Mutating a nanobody against the regulatory protein RecX

The target is RecX from an unclassified Chloroflexota bacterium, possibly a single domain of it: MQENSEGLLDNDETILVMVHKRIRKRAGYDLDSEDITRALGELGYPLTEDEVLEGLGHLKREGYIRAFEDTDETVRRNPRIVRYWGLEITPEGAMKAIDLMNQFRYGA

The binder is a nanobody (VHH) with this starting sequence: QVQLVESGGGLVQPGGRLRLSCAASGFIPGIMLMQWYRQSPGTERELVAAINIFDDSTDYGDSVKGRFTISRDNAKTTVYLEMNSLKPEDTATYYCSAGSRRSQYWGRGTQVTVSS

Computed backbone of the complex, before any changes:
Amino acid sequence: MQENSEGLLDNDETILVMVHKRIRKRAGYDLDSEDITRALGELGYPLTEDEVLEGLGHLKREGYIRAFEDTDETVRRNPRIVRYWGLEITPEGAMKAIDLMNQFRYGA
Amino acid sequence: QVQLVESGGGLVQPGGRLRLSCAASGFIPGIMLMQWYRQSPGTERELVAAINIFDDSTDYGDSVKGRFTISRDNAKTTVYLEMNSLKPEDTATYYCSAGSRRSQYWGRGTQVTVSS
Repeated sequence: MQENSEGLLDNDETILVMVHKRIRKRAGYDLDSEDITRALGELGYPLTEDEVLEGLGHLKREGYIRAFEDTDETVRRNPRIVRYWGLEITPEGAMKAIDLMNQFRYGA
Repeated sequence: QVQLVESGGGLVQPGGRLRLSCAASGFIPGIMLMQWYRQSPGTERELVAAINIFDDSTDYGDSVKGRFTISRDNAKTTVYLEMNSLKPEDTATYYCSAGSRRSQYWGRGTQVTVSS
């Protein structure tokens, strides 16, 4: 999907909101990209693992999350990321997730 | 590619009840809200109810608060609007909508008529 002037795609926004939700609920364990994919699926939001990885990459580049990366060892230059782990949200990311959630309240 | 299909509309007496259903077929990228809107001839569409798909939080238009309830089924495939204590001014075409920050998708609508 196309980037907009804010640098986030529709999937990026959905993934950021899920990261924010899951970090608030974790019980002392590391959150990883597989957890995010699973949590979205449980809500009926069927992003593939690759789509989640792409979105987490965008969010990390934009400074909304921090994460460690596991890469595909078969690629020696610019290796593909196959997992993000140790997910944390930055203050900017948390504020953005809250703003996104608030933007969907209309009318009443 | 995505289709929202409303059902459950009809003719009902004042004080009656109806339950509208909205089934989503296909996937809608970036959707965070499912909503019900309504429109009477000669008026603008107005928000009736909204539900956030991430936390099930809800909002309602002032004219329907306490009478209407939005919900989702356990399988997360259908959104409902339960309408109680219906009044003649609730007569309208009711539309299911799915919204992201950038886009809003609409069903064809289902007619609700409240008449004595």

The site on RecX combines helical residues, including Glu13, Thr14, Val17, Leu43, Met101 and Phe104, with loops near the N-terminus, around Tyr45 and at the C-terminal tail, Arg105 to Ala108. Numbering is sequential along each chain and follows no antibody scheme. All structures and binding effects described here are computed, and none has been measured.

The first variant makes Asn52→Arg and Asp55→Gln in the binder's CDR2 loop and Ser100→Ile in CDR3. The starting design has no reliable placement on RecX, so the old residues have no assignable contacts. Computed binding goes down. The variant cannot be placed either, which leaves the result unexplained, and the starting sequence remains the working design.

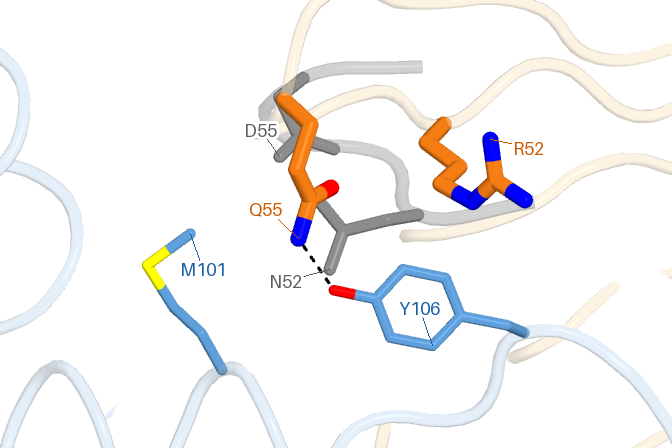
Asn52→Arg and Asp55→Gln are shown with target Met101 and Tyr106, with old side chains in gray, new ones in orange and target residues in blue. The close-ups each come from a single predicted structure, whose polar contacts are dashed; the text goes by what most predictions agree on, which may be fewer bonds.

Pro29→Tyr in CDR1 is paired with Gly99→Ile in CDR3, again at positions with no known partners. Predicted binding is weaker. Both mutations add bulk, but without a trustworthy complex there is no telling whether that matters. Neither is kept.

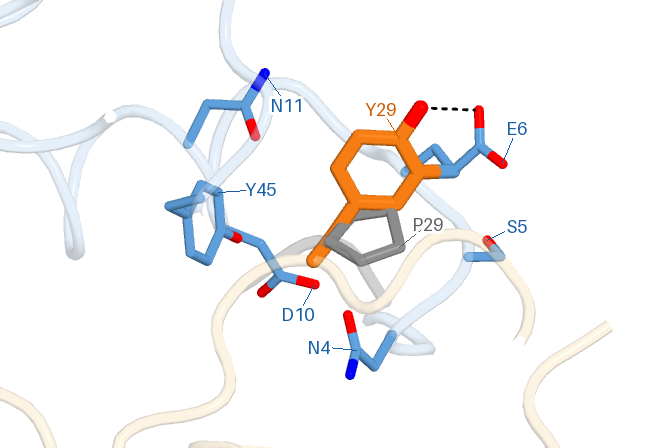
Pro29→Tyr is shown with target Asp10, Asn11 and Tyr45.

Ser100→Leu and Arg102→Leu replace two polar CDR3 residues, whose contacts are likewise unknown. The pair is expected to hurt. The added hydrophobic surface does not settle the binder on the target, and the working design stays as it is.

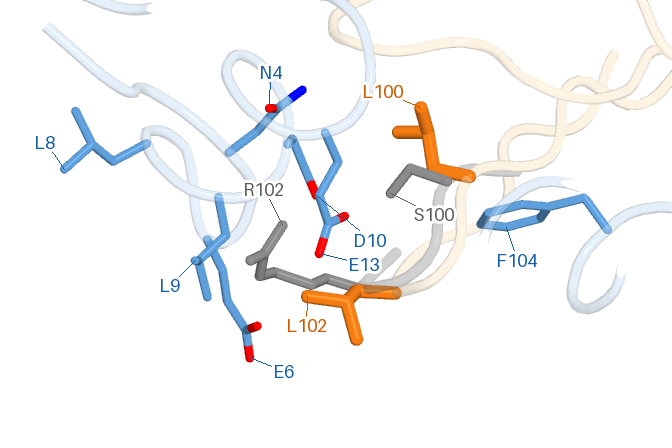
Ser100→Leu and Arg102→Leu appear with target Leu8, Leu9, Glu13 and Phe104.

Next come Met32→Asn in CDR1 and Gly99→Lys in CDR3, still on the unplaced starting design. Computed binding goes up. The binder now takes a definite position, with Asn32 against target Phe104 and Lys99 against target Gly107. A hold on the target's C-terminal end may be what fixes it there, though the share of each mutation is unknown. Both enter the working design.

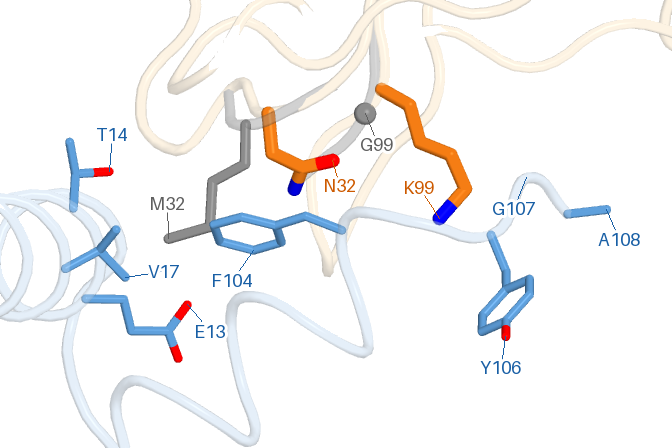
Met32→Asn and Gly99→Lys are drawn with target Phe104, Gly107 and Ala108.

The following variant combines Pro29→Ala, Asn32→Phe and, in CDR2, Asp59→Thr. Pro29 only grazes target Asp10, Asn11 and Tyr45, Asn32 rests on target Phe104, and Asp59 has no consistent partner. The modelled interaction gets stronger, and all three are carried forward.

Ala29 fits against target Asn11, Thr14 and Leu47, Phe32 reaches target Val17, Leu100, Met101 and Phe104, and Thr59 meets target Tyr106 and Gly107. CDR1 also shifts. The backbone of Gly30 trades a hydrogen bond to target Tyr45 for one to Thr14, the backbone of Ile31 takes up Tyr45, and Phe27 leaves target Pro46 and Leu47. An aromatic ring at position 32 plausibly suits its nonpolar surroundings better than an amide, but the gain belongs to the three mutations together.

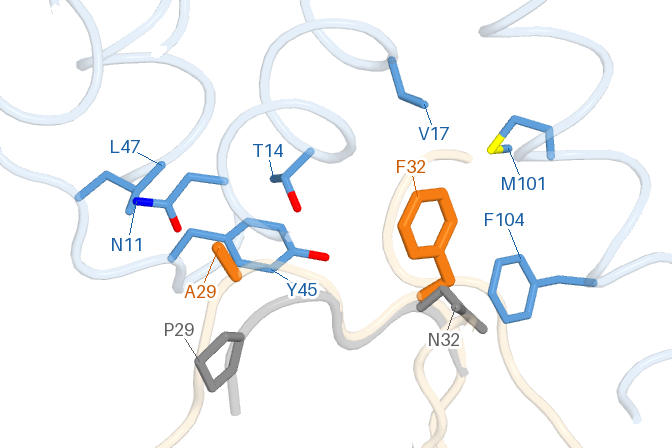
Pro29→Ala and Asn32→Phe are shown with target Asn11, Thr14, Val17, Met101 and Phe104.

Gln35→Arg alters a binder residue that hydrogen bonds to the backbone of target Gly107. Predicted binding is about the same. Arginine preserves that bond and also lies against Gly107, while binder Phe32 gains contact with target Glu13 and binder Thr59 loses target Tyr106. Either side chain seems able to serve as the donor. The working design keeps glutamine.

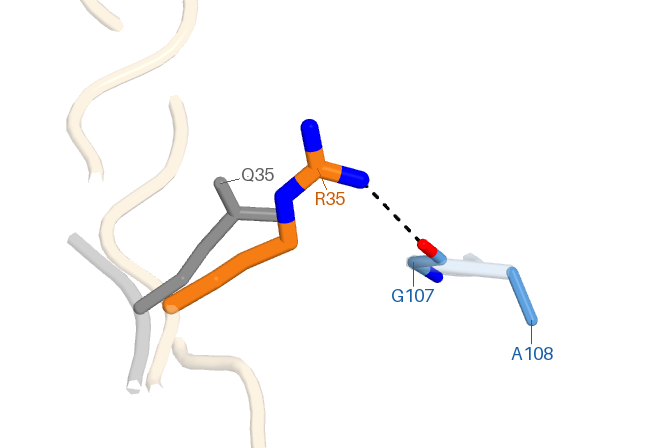
Gln35→Arg appears with target Gly107 and Ala108.

Phe54→Glu changes a CDR2 residue whose ring lies among target Thr14, Val17, Met18, Leu43, Tyr45 and Met101, and whose backbone hydrogen bonds to target Lys21. Computed binding goes down sharply, and the binder can no longer be placed reliably. The likely reason is that glutamate cannot fill this largely hydrophobic pocket as the ring does, and burying its charge would mean stripping away water with little in return. Phe54 stays.

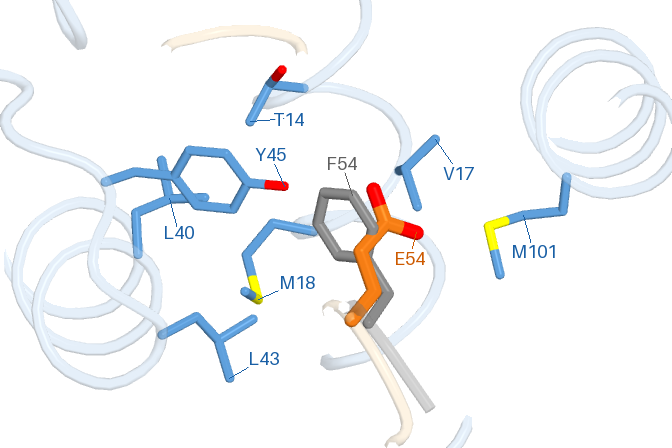
Phe54→Glu is overlaid on the working design's pose, with target Val17, Met18, Leu43, Tyr45 and Met101.

Phe32→Val and Leu33→Ser are made together. Phe32 covers target Val17, Leu100, Met101 and Phe104, and Leu33 touches target Phe104 and Gly107. The predicted effect is strongly negative, with no dependable complex to inspect. Shortening both side chains probably removes much of the packing around target Phe104, although either mutation could dominate. Both are discarded.

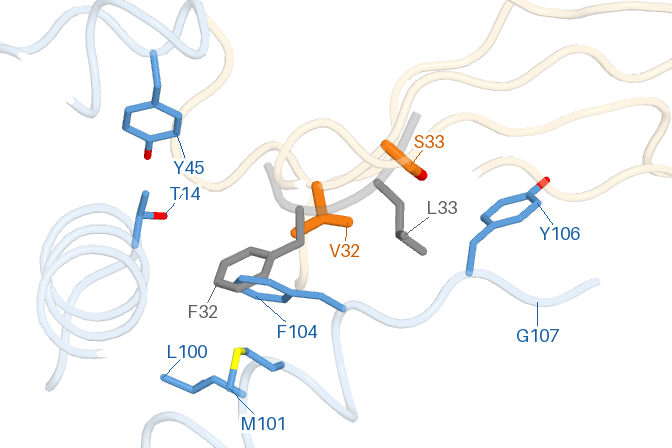
Phe32→Val and Leu33→Ser are drawn with target Leu100, Met101, Phe104 and Gly107.

Ile28→Thr changes a CDR1 residue that only brushes target Tyr45. Predicted binding is much stronger, and Thr28 joins the working design. Threonine makes just glancing contact with target Tyr45 and Pro46, and binder Phe32 loses target Leu100, so the contacts do not explain a gain this large. A smaller, more polar residue may suit the edge of the interface or the shape of the loop.

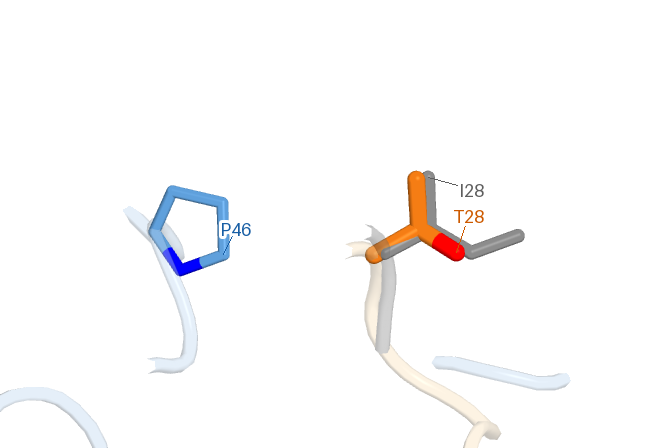
Ile28→Thr is shown with target Pro46.

One position earlier, Phe27→Leu replaces a ring that lies against target Gly44 and Tyr45. The modelled interaction gets much weaker. Leucine only skims target Pro46, and binder Ala50 and Thr59 both lose target Gly107. A broad, flat ring probably covers this target loop in a way that a branched chain cannot, and the distant losses suggest that it helps orient the whole binder. Phe27 is retained.

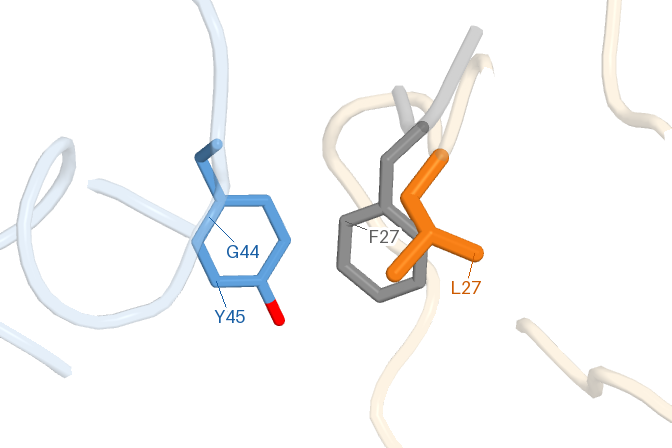
Phe27→Leu appears with target Gly44 and Tyr45.

Another variant makes Phe27→Met, Gly30→Ala and Leu33→Ile. In the working design, Phe27 sits on target Gly44 and Tyr45, the Gly30 backbone bonds to target Thr14, and Leu33 touches target Phe104, Gly107 and Ala108. The combination is expected to hurt badly, and the binder loses its defined position. Each exchange is chemically modest, so CDR1 seems to depend on exact shape, though no single mutation can be blamed. None is kept.

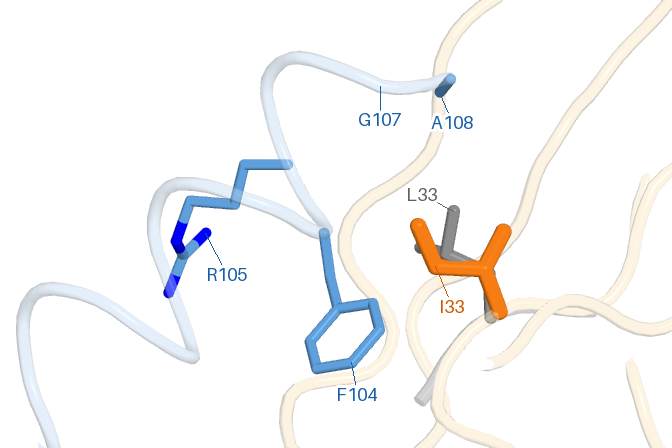
Leu33→Ile is drawn with target Phe104, Arg105, Gly107 and Ala108.

Thr28→Asp returns to the binder position that lightly touches target Tyr45 and Pro46. Computed binding goes down steeply. The new carboxylate sits close to target Asp10, so repulsion between like charges is a likely cause. The backbone hydrogen bond to target Thr14 also moves from binder Gly30 to Ala29, and binder Ile53 loses target Leu43. A position with little direct contact can still feel a nearby charge. Thr28 stays.

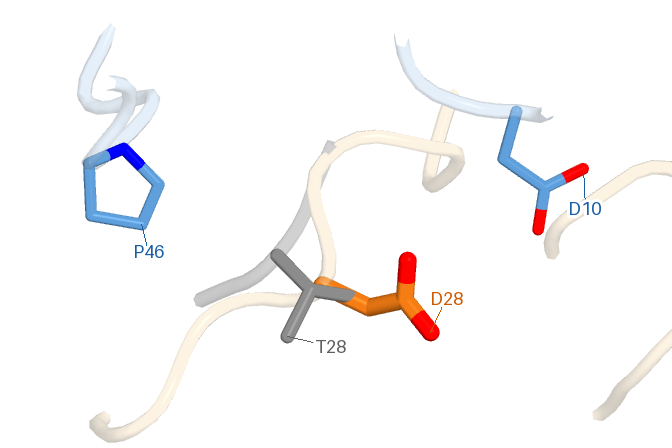
Thr28→Asp is shown with target Asp10 and Pro46.

Gln35→Leu puts a hydrocarbon in place of the amide that bonds to the backbone of target Gly107. Predicted binding is much weaker. Leucine touches target Ala108 but cannot make the hydrogen bond, and the binder's Leu47 and Ala50 both come away from target Gly107. Since arginine keeps the bond and is tolerated, a donor appears to be what this position needs. Glutamine remains.

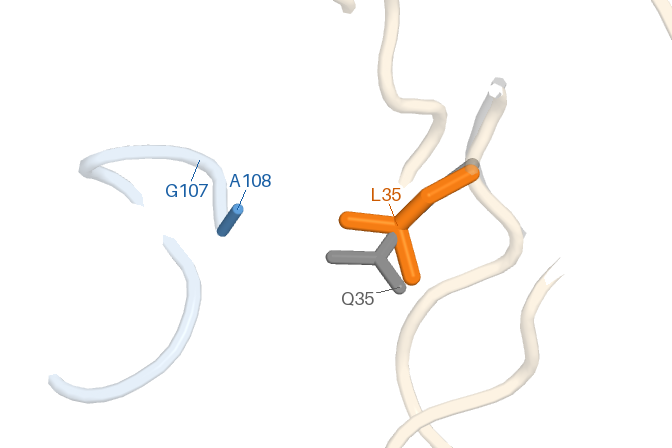
Gln35→Leu appears with target Gly107 and Ala108.

Asp55→Glu comes together with Arg101→Thr. Binder Asp55 scarcely reaches target Met101, while binder Arg101 forms a salt bridge with target Glu13 and leans on target Gln103. The predicted effect is positive, and both mutations pass into the working design.

The longer Glu55 now rests against target Met101. Thr101 hydrogen bonds to target Glu13 and sits against both it and target Phe104. Elsewhere, binder Phe32, Phe54 and Lys76 pick up target Glu13, Leu40 and Gly44, respectively. A closer overall fit may more than repay the lost salt bridge, though the two mutations are not tested separately.

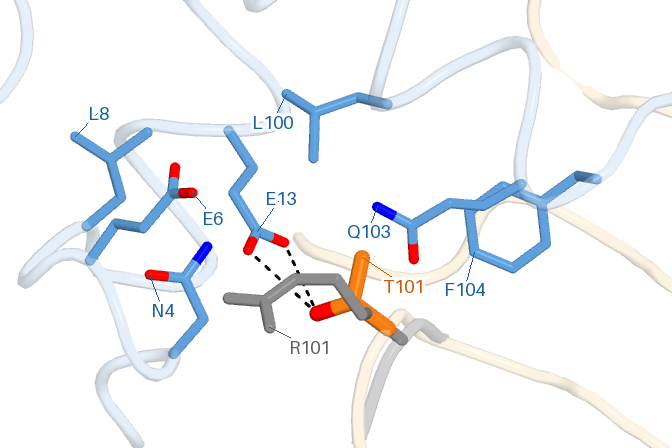
Arg101→Thr is drawn with target Glu13, Gln103 and Phe104.

Asn52→Lys lengthens a CDR2 residue in marginal contact with target Met101 and Phe104. The modelled interaction is essentially unchanged. Lysine lies along target Arg105 and hydrogen bonds to its backbone, but binder Phe32 and Phe54 both lose target Met101. The gain and the losses may cancel, and the working design keeps Asn52.

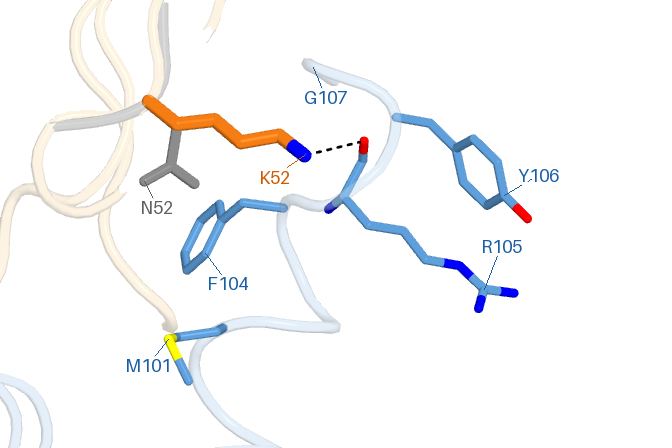
Asn52→Lys is shown with target Met101, Phe104 and Arg105.

Ile31→Thr, Phe32→Arg and Arg102→Lys are then made together. Ile31 bonds through its backbone to target Tyr45, Phe32 contacts target Glu13, Val17, Met101 and Phe104, and Arg102 lies against target Gln2 and Asn4. Computed binding goes down by a wide margin, and the variant is set aside.

Thr31 keeps the backbone bond. Arg32 forms a salt bridge with target Glu13 and a hydrogen bond to Thr14, and still touches Phe104, but gives up Val17 and Met101. Lys102 only grazes target Asp10. The new polar bonds apparently cannot replace the lost packing, although the cost cannot be assigned to one mutation.

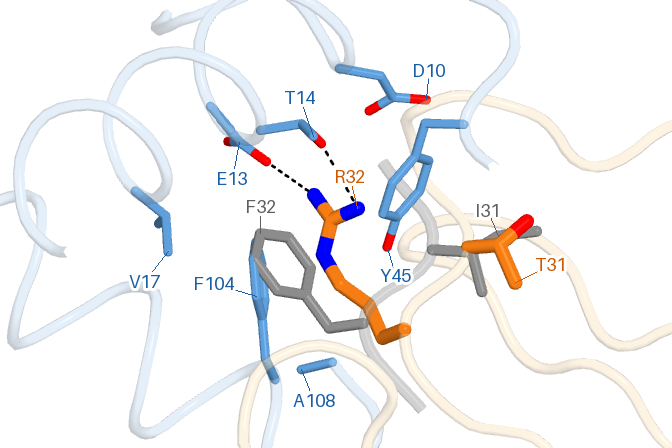
Ile31→Thr and Phe32→Arg appear with target Glu13, Thr14, Val17, Tyr45 and Phe104.

Thr28→Trp is combined with Gly30→Ala and Glu55→Asp. Thr28 lightly touches target Tyr45 and Pro46, the Gly30 backbone bonds to target Thr14, and Glu55 rests on target Met101. Predicted binding is far weaker. Trp28 settles on target Gly44 and Pro46, while binder Phe27 loses target Gly44 and Tyr45, which suggests that the large ring displaces its neighbor. Ala30 touches target Asp10 but lacks the bond to Thr14, and Asp55 hardly reaches target Met101. Any of these could contribute, and none of the mutations is kept.

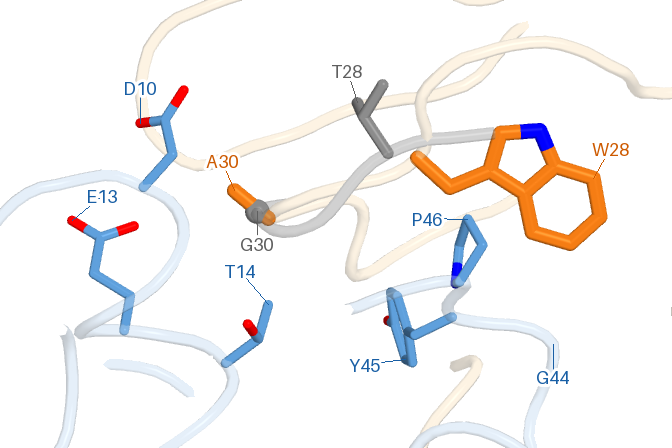
Thr28→Trp and Gly30→Ala are drawn with target Asp10, Thr14, Gly44, Tyr45 and Pro46.

The best design overall carries Ile28→Thr, Pro29→Ala, Met32→Phe, Asp55→Glu, Asp59→Thr, Gly99→Lys and Arg101→Thr. Its predicted binding is far stronger than that of the starting design, and its interface is modelled with confidence. Its sequence is: QVQLVESGGGLVQPGGRLRLSCAASGFTAGIFLMQWYRQSPGTERELVAAINIFEDSTTYGDSVKGRFTISRDNAKTTVYLEMNSLKPEDTATYYCSAKSTRSQYWGRGTQVTVSS

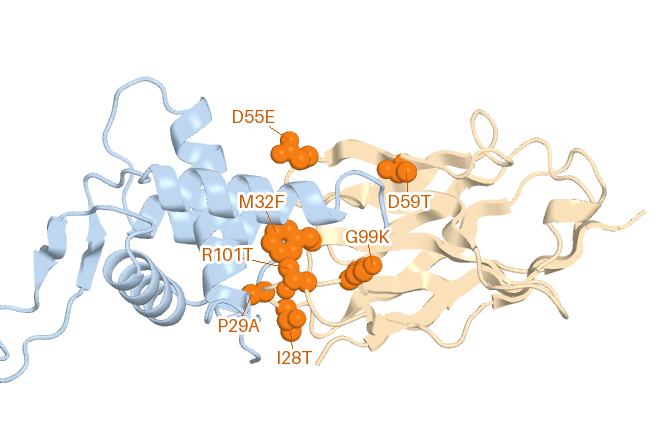
The whole complex is shown with RecX in pale blue, the nanobody in pale orange and the side chains that differ from the start as orange spheres.

The predictions favor a binder built around three aromatic side chains. Phe54 fills the hydrophobic pocket lined by target Val17, Met18, Leu40, Leu43, Tyr45 and Met101, and Phe27 covers target Gly44 and Tyr45. Single mutations support both. Phe32 spans target Val17, Met101 and Phe104, with Leu33 beside it, though the evidence for this pair comes from combined mutations.

Around that core, the predictions favor a small, neutral, polar residue at binder position 28 and compact residues at 29 and 30, with the CDR1 backbone bonding to target Thr14 and Tyr45. The target's tail is held by a hydrogen bond donor at binder position 35, accompanied by Thr59 and by Lys99, which bonds to the backbone of target Ala108. Binder Glu55 and Thr101 are favored as a pair, meeting target Met101 and Glu13. The changes to avoid are putting charge into the hydrophobic contacts, shrinking the aromatic residues, placing an acid near target Asp10, removing the donor at position 35 and, probably, crowding binder Phe27 with a bulky neighbor.